Side-chain requirements for a nanobody against a 3-hydroxyacyl-CoA dehydrogenase family protein

A surface that mixes exposed hydrocarbon with charged groups poses a chemical problem: a binder must cover the nonpolar parts without stripping water from charges that it cannot compensate. The site studied here, on a 3-hydroxyacyl-CoA dehydrogenase family protein from Lactobacillaceae, was of this kind, with aliphatic and aromatic helical faces beside an acidic loop. Nothing was tested at the bench, and all structures and effects on binding were computed.

Target sequence: MLNTMLTPFLEDAAYLWGNDIVDAPTVDRTWMIGTGAPEGPFGIIDKVGLRTFYSIEQQRVADKPAYQPMLTKIKQMIDQQLLGIETGHGFYTYPDPAYLKPNFLS

Starting nanobody (VHH) sequence: QVQLQESGGGLVQPGGSLRLSCAASGLTFDIVALGWFRQAPGKEREFVAMISRRKSYTDYADSVKGRFTISRDNGKNTVYLQMDSLKPEDTAVYYCAAQKLGVFGRRLLLEFDSWGQGTQVTVSS

Structure prediction before any mutation:
């Protein structure tokens, strides 16, 4: 279950990616290097599930134009059956996603 | 870290043109935009122009709109500033700067935190 403190963090990451400011692996790498966390926000979205994240964000940003690009891109992934870990494919491919590879942080 | 190398400065008459270049090298994976700032003697450094690395959108200071054009190469690690219709007020040291993705607390942030050594542009009659 996605908690209230986690949602703004994932939303910030999705905003950057949705507006094509930064790609998803770069956001995750930066977060993991900067905090020591074992995964970044896009790895987390893959665990939560893209449908769940999409549903939550539709409610949160319905009237915010700056967030519509990320909703569109997530919907496109959902339509391609890229739902995250549950389908084996989301922002990464499972069970051996790129952020678990030895050289991801280098 | 990242290294930023400017070139193309010089002396030019009012109404003239110059083209500045900036090449980014080293650790560049977290650069999201490249841009130009300038600093005239006795004044604070001011924003001039920027261009995003991934999406081709740009921003300009009001004082240079219509006269300056920022662009980048296909590799996205070199940017150019075409300066036309130059005025004496444009005289300054021009600095290349990189906007990077970073972490502060539990937030992701964008900030200009890497700078070149600067290149002098002098516009005088």

Residues were numbered sequentially along each chain, without an antibody numbering scheme. At the start, the nanobody's CDR3 lay across the helices, CDR2 met the acidic loop, and CDR1 touched both regions. Each mutant was made from the incumbent, the best design up to that point, and compared with it. All mutations were in the nanobody.

The first mutant, G105K/L108Q, altered CDR3, where G105 grazed target W31 and L108 rested against target A13, L16 and W31. Predicted affinity fell, and the starting design was kept. No reliable pose emerged. A polar amide was probably a poor cover for the nonpolar patch under L108, although the lysine could also have interfered.

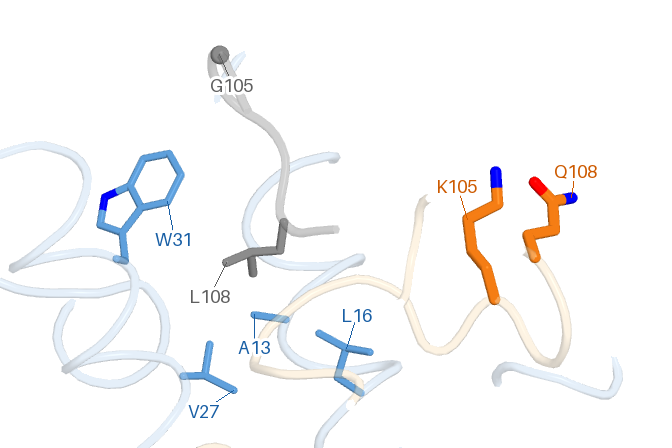
G105K/L108Q overlaid on the starting pose near target A13, L16 and W31, with old side chains in gray, new ones in orange and target residues in blue. In every panel, a dashed line is a polar contact in that particular model; the text follows the consensus of the predictions, so the two can differ.

L101F/V103I/L108A resized the same loop's aliphatic side chains. L101 had covered target V22, V27 and T30, V103 had met T30 and W31, and L108 had occupied its nonpolar patch. The combination was expected to hurt binding and was dropped. The binding mode became uncertain even though every replacement was nonpolar, suggesting that shape mattered as well as hydrophobicity.

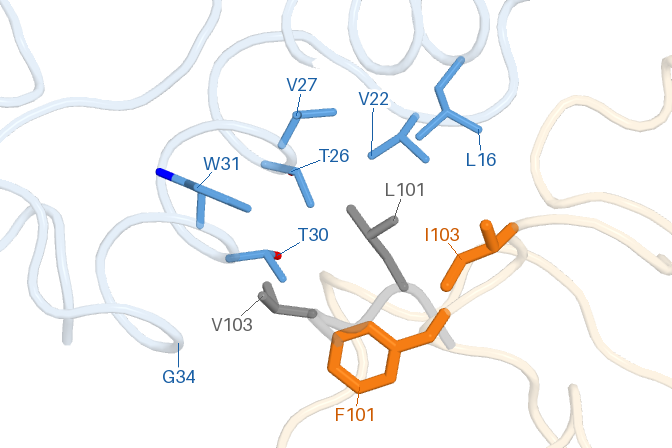
L101F and V103I overlaid on the starting pose near target V22, V27, T30 and W31.

In R54S/R107N/L108F, the leucine on target A13, L16 and W31 was enlarged and two arginines were replaced. R54 in CDR2 had formed salt bridges with target D20 and D23, and R107 in CDR3 with D12. This was predicted to diminish binding, so the incumbent stood. Without a dependable pose, lost charge pairing could not be separated from crowding by the phenylalanine.

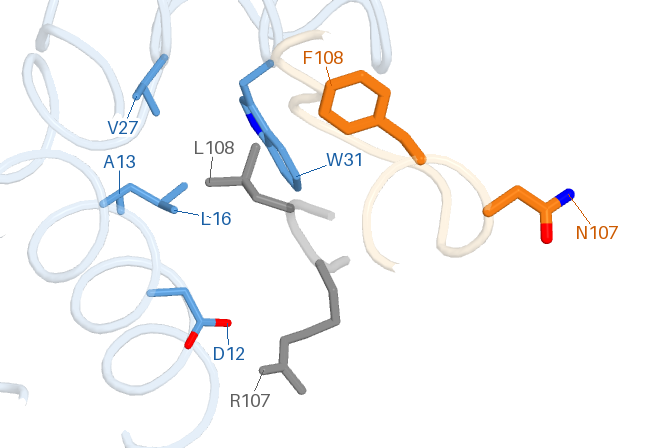
R107N and L108F overlaid on the starting pose near target D12, A13, L16 and W31.

F29K/S52A replaced a CDR1 phenylalanine lying against target R29 and I33, and a CDR2 serine with no consistent contact. Predicted affinity rose, and this mutant became the incumbent. The binder's K29 lay along target R29, despite their like charges, and reached S106, hydrogen-bonding to its backbone. A52 brushed target D20 and I21. Nearby, the binder's K55 took over the D20 salt bridge from R54 and settled against V22 and D23. Either the new hydrogen bond or the rearranged CDR2 might have outweighed the repulsion.

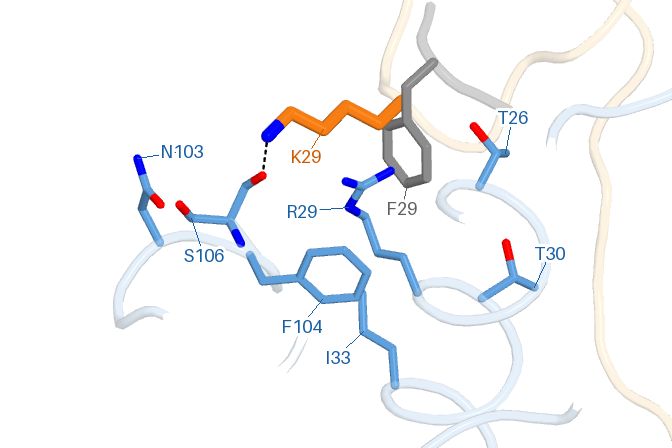
F29K beside target R29, I33 and S106.

S56Y/G102R put large side chains at positions that only skimmed the target, S56 at D20 in CDR2 and G102 at T30 in CDR3. Predicted affinity held about level, and neither mutation was adopted. Both new residues remained marginal, presumably leaving their bulk in solvent. Elsewhere, binder L110 gained contact with target L16, while binder R106 lost contact with M5.

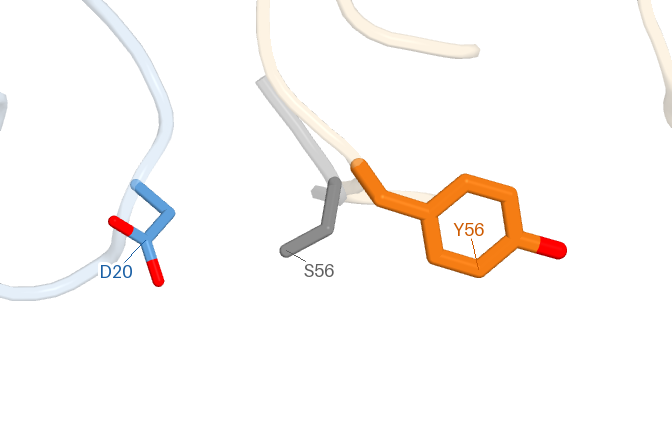
S56Y beside target D20.

L101R/R107P exchanged the leucine on target V27 and T30 and the arginine paired with D12. Binding was predicted to diminish sharply, and the pair was discarded. The complex could not be modelled with confidence. Plausibly, a charge was ill suited to the nonpolar surface, while proline both removed a salt bridge and constrained the CDR3 backbone.

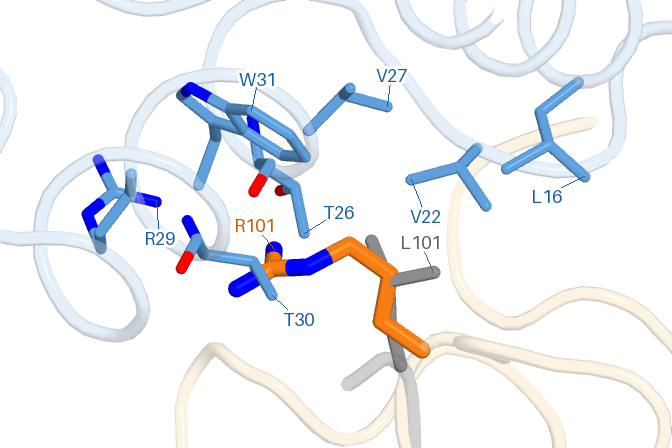
L101R overlaid on the incumbent's pose near target V22, V27 and T30.

L101T/R106M changed that leucine again, together with a CDR3 arginine that had leaned on target M5. A large fall in predicted affinity left the incumbent in place. There was no trustworthy pose to inspect. Threonine, shorter and more polar than leucine, may have left target V27 and T30 poorly covered, though the methionine's part was unknown.

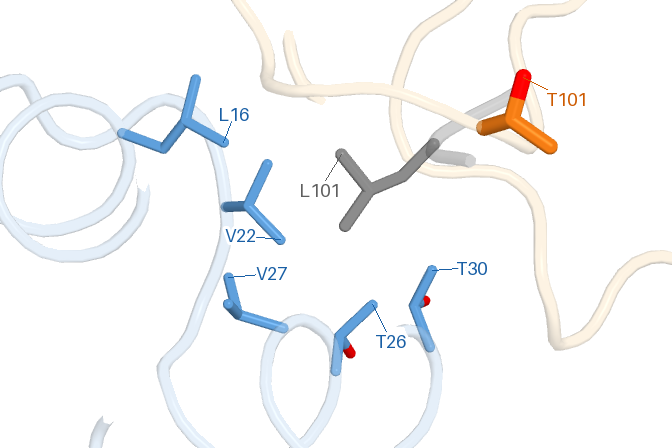
L101T overlaid on the incumbent's pose near target V22, V27 and T30.

A52M/V103I enlarged an alanine at the edge of target D20 and I21 and a valine seated on T30, W31 and G34. The change was expected to hurt binding badly and was not retained. M52 met target I21, and I103 kept W31 and G34 but lost T30. Although binder V32, K55 and L101 gained contacts along the target's N19–V22 stretch, K29 lost its hydrogen bond to S106 and its contact with R29. The added bulk may have tilted the nanobody out of its fit.

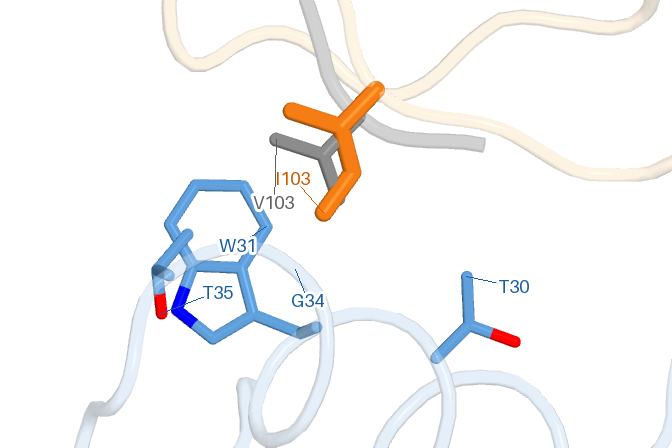
V103I beside target T30, W31 and G34.

L101Y/G102V placed an aromatic ring where leucine had covered target V27 and T30, and a branched residue where glycine had grazed T30. Predicted affinity dropped steeply, so the incumbent was unchanged. No convincing pose was found. Phenylalanine, arginine, threonine and tyrosine at 101 had now all accompanied predicted losses, which pointed to a preference for leucine, although none was tested alone.

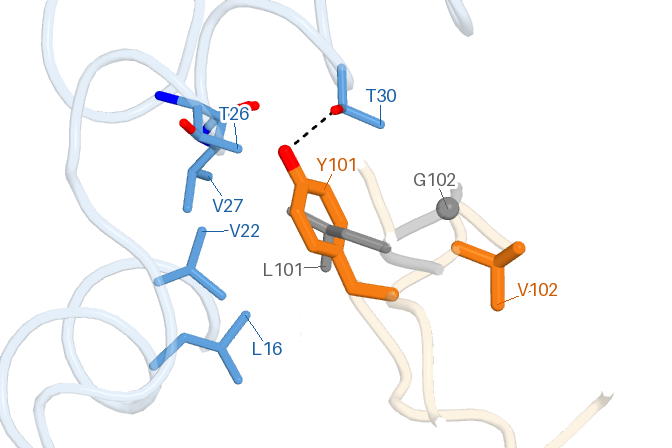
L101Y/G102V near target V22, V27 and T30.

R54F/S56V made CDR2 more hydrophobic. R54 had been paired with target D23 and hydrogen-bonded to T26, while S56 lightly touched D20. The mutant was predicted to diminish binding greatly and was set aside. Its placement was too uncertain to assign contacts, but a rigid ring and a branched side chain may have fitted poorly against the acidic loop.

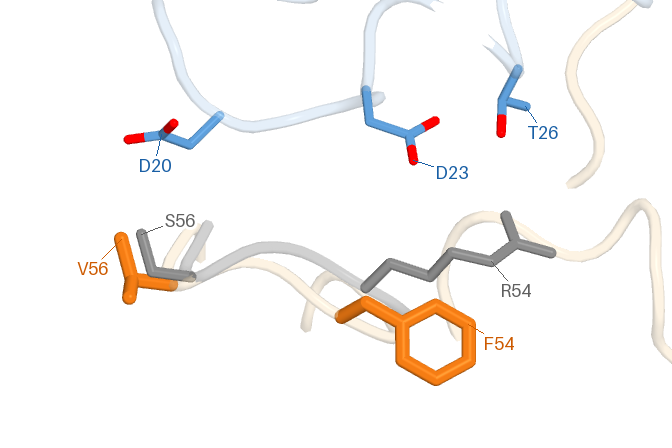
R54F/S56V near target D20, D23 and T26.

R54I/Q99L also removed the arginine that engaged target D23 and T26, along with a CDR3 glutamine that had no lasting contact. These mutations were predicted to boost binding, and both were carried forward. I54 merely brushed target D23, L99 stayed off the target, and binder L110 gained contact with L16. The contacts did not readily explain the gain, but they indicated that the salt bridge at 54 was dispensable.

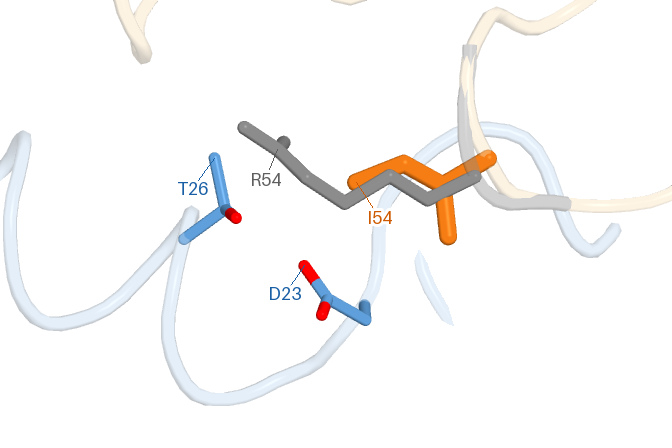
R54I beside target D23 and T26.

S56G/Y57K/G102S replaced the CDR2 tyrosine resting on target I21, as well as the residues skimming D20 and T30. Predicted affinity declined, and the mutations were rejected. G56 lost its contact and S102 remained peripheral. K57 lay against target D20 and hydrogen-bonded to the N19 backbone, but left I21. Binder I54 and L108 gained contacts with D23 and V27, respectively, while K55 lost V22 and L108 lost a backbone hydrogen bond to D12. The new interactions apparently did not repay these losses.

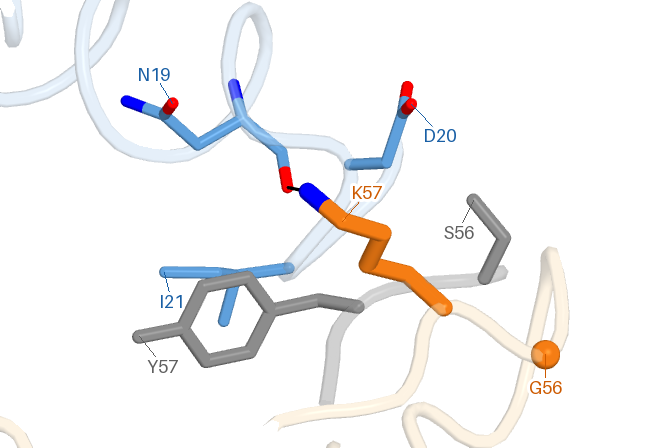
S56G/Y57K beside target N19, D20 and I21.

I54F/Y57F put phenylalanine in place of the isoleucine grazing target D23 and the tyrosine on I21. This was expected to hurt binding, and the incumbent remained. F54 made no regular contact. F57 stayed on target I21 and shared a backbone hydrogen bond with D20, and binder K55 also reached I21. The contacts offered little explanation, though both mutants with phenylalanine at 54 had fared worse.

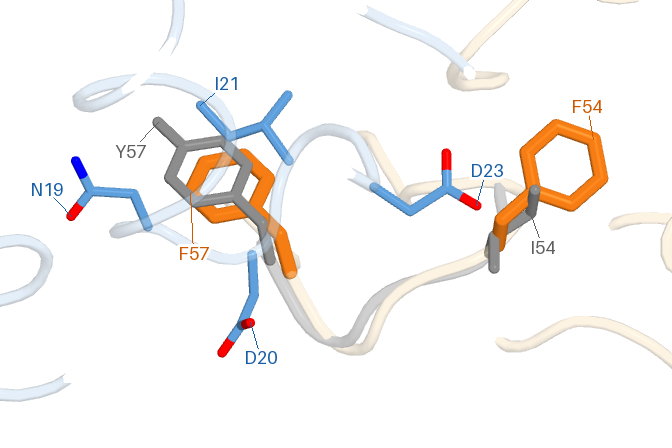
I54F/Y57F beside target D20, I21 and D23.

A33G/R106G removed the side chains of a CDR1 alanine with no stable contact and a CDR3 arginine that by then only brushed target F9 and W31. Up went the predicted affinity, giving a new incumbent. G33 remained off the target and G106 stayed marginal, but binder L108 now reached target V27. Greater backbone freedom may have let CDR3 settle against the helices, although neither glycine could be credited individually.

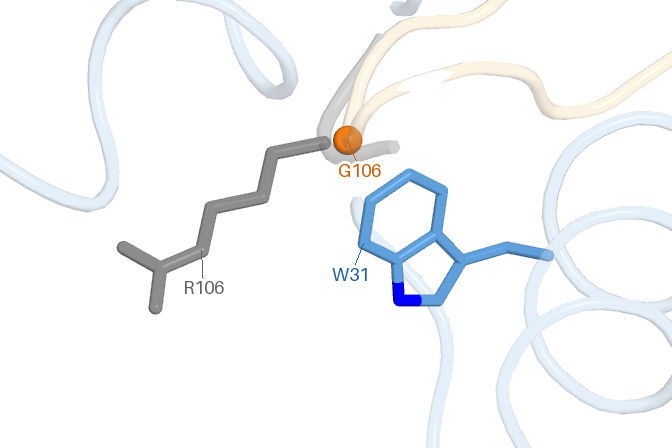
R106G beside target W31.

K100R/F104R/D113T altered three CDR3 residues, none in sustained contact with the target. Predicted affinity was essentially unchanged, so the mutant was not taken up. The replacements made no steady contacts either, and the extra positive charge was probably too remote to engage the target's aspartates.

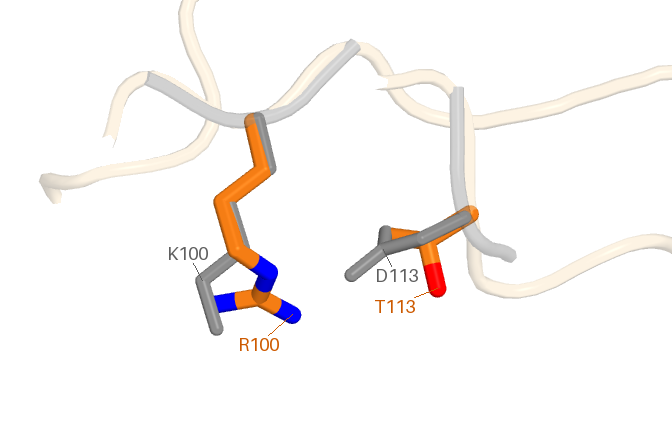
K100R and D113T, with no target residue close enough to be drawn.

F104R/E111A likewise changed CDR3 residues that stood clear of the target. It was expected neither to help nor to hurt appreciably, and the incumbent was retained. R104 and A111 also stayed clear, consistent with these positions lying outside the interface.

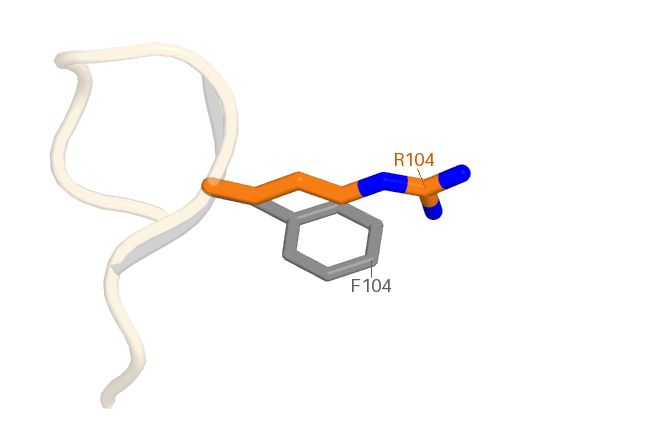
F104R, with no target residue close enough to be drawn.

K55M/G102Q/D113T replaced the CDR2 lysine that stretched along target D20, I21, V22 and D23 and formed a salt bridge with D20. G102 had grazed target T30, and D113 had no persistent contact. The combination was expected to help binding and became the incumbent. M55 covered the same stretch without the salt bridge, Q102 remained peripheral, T113 stayed off the target, and binder L108 lost V27. Methionine may have preserved the packing while avoiding the cost of desolvating a charge, but its contribution was not isolated.

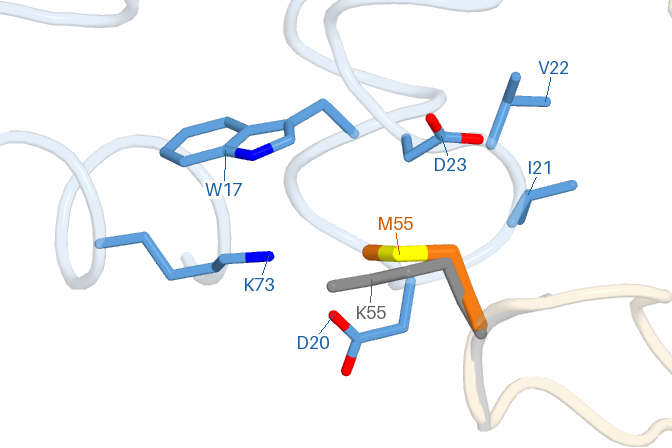
K55M beside target D20, I21, V22 and D23.

That mutant was the best design overall. It carried F29K/A33G/S52A/R54I/K55M/Q99L/G102Q/R106G/D113T, had a confidently modelled interface, and was predicted to bind far better than the starting nanobody.

Final sequence: QVQLQESGGGLVQPGGSLRLSCAASGLTKDIVGLGWFRQAPGKEREFVAMIARIMSYTDYADSVKGRFTISRDNGKNTVYLQMDSLKPEDTAVYYCAALKLQVFGGRLLLEFTSWGQGTQVTVSS

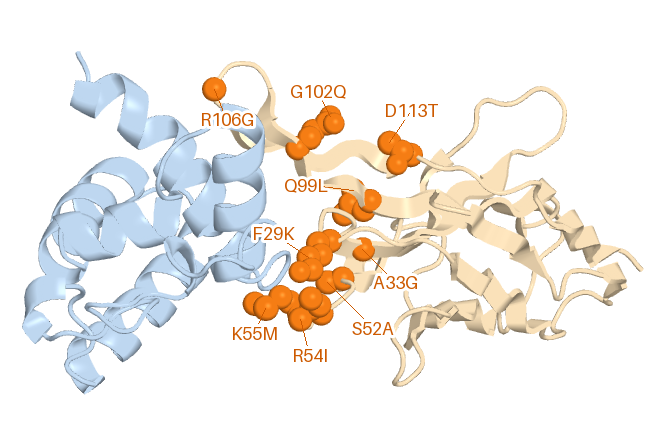
The final complex, with the target in pale blue, the nanobody in pale orange and side chains that differ from the start as orange spheres.

On the target's helices, the predictions favored an aliphatic CDR3 core: L101 on V27 and T30, V103 on T30, W31 and G34, L108 on A13 and W31, and L110 on L16. Binder R107 flanked this core with a salt bridge to target D12. At the acidic loop, they favored close packing and hydrogen bonds, with no need for charge pairing. There, the binder's small A52 and aromatic Y57 met I21, V32 met V22, M55 spanned D20 to D23, and S56 and Y57 hydrogen-bonded to D20. At the rim, the binder's long, polar K29 reached the backbone of target S106.

Since mutations were always combined, these preferences remained inferences. The predictions argued against replacing binder L101, R107 or L108, enlarging A52 and V103 together, or placing phenylalanine at 54, and they showed no benefit from adding positive charge away from the interface.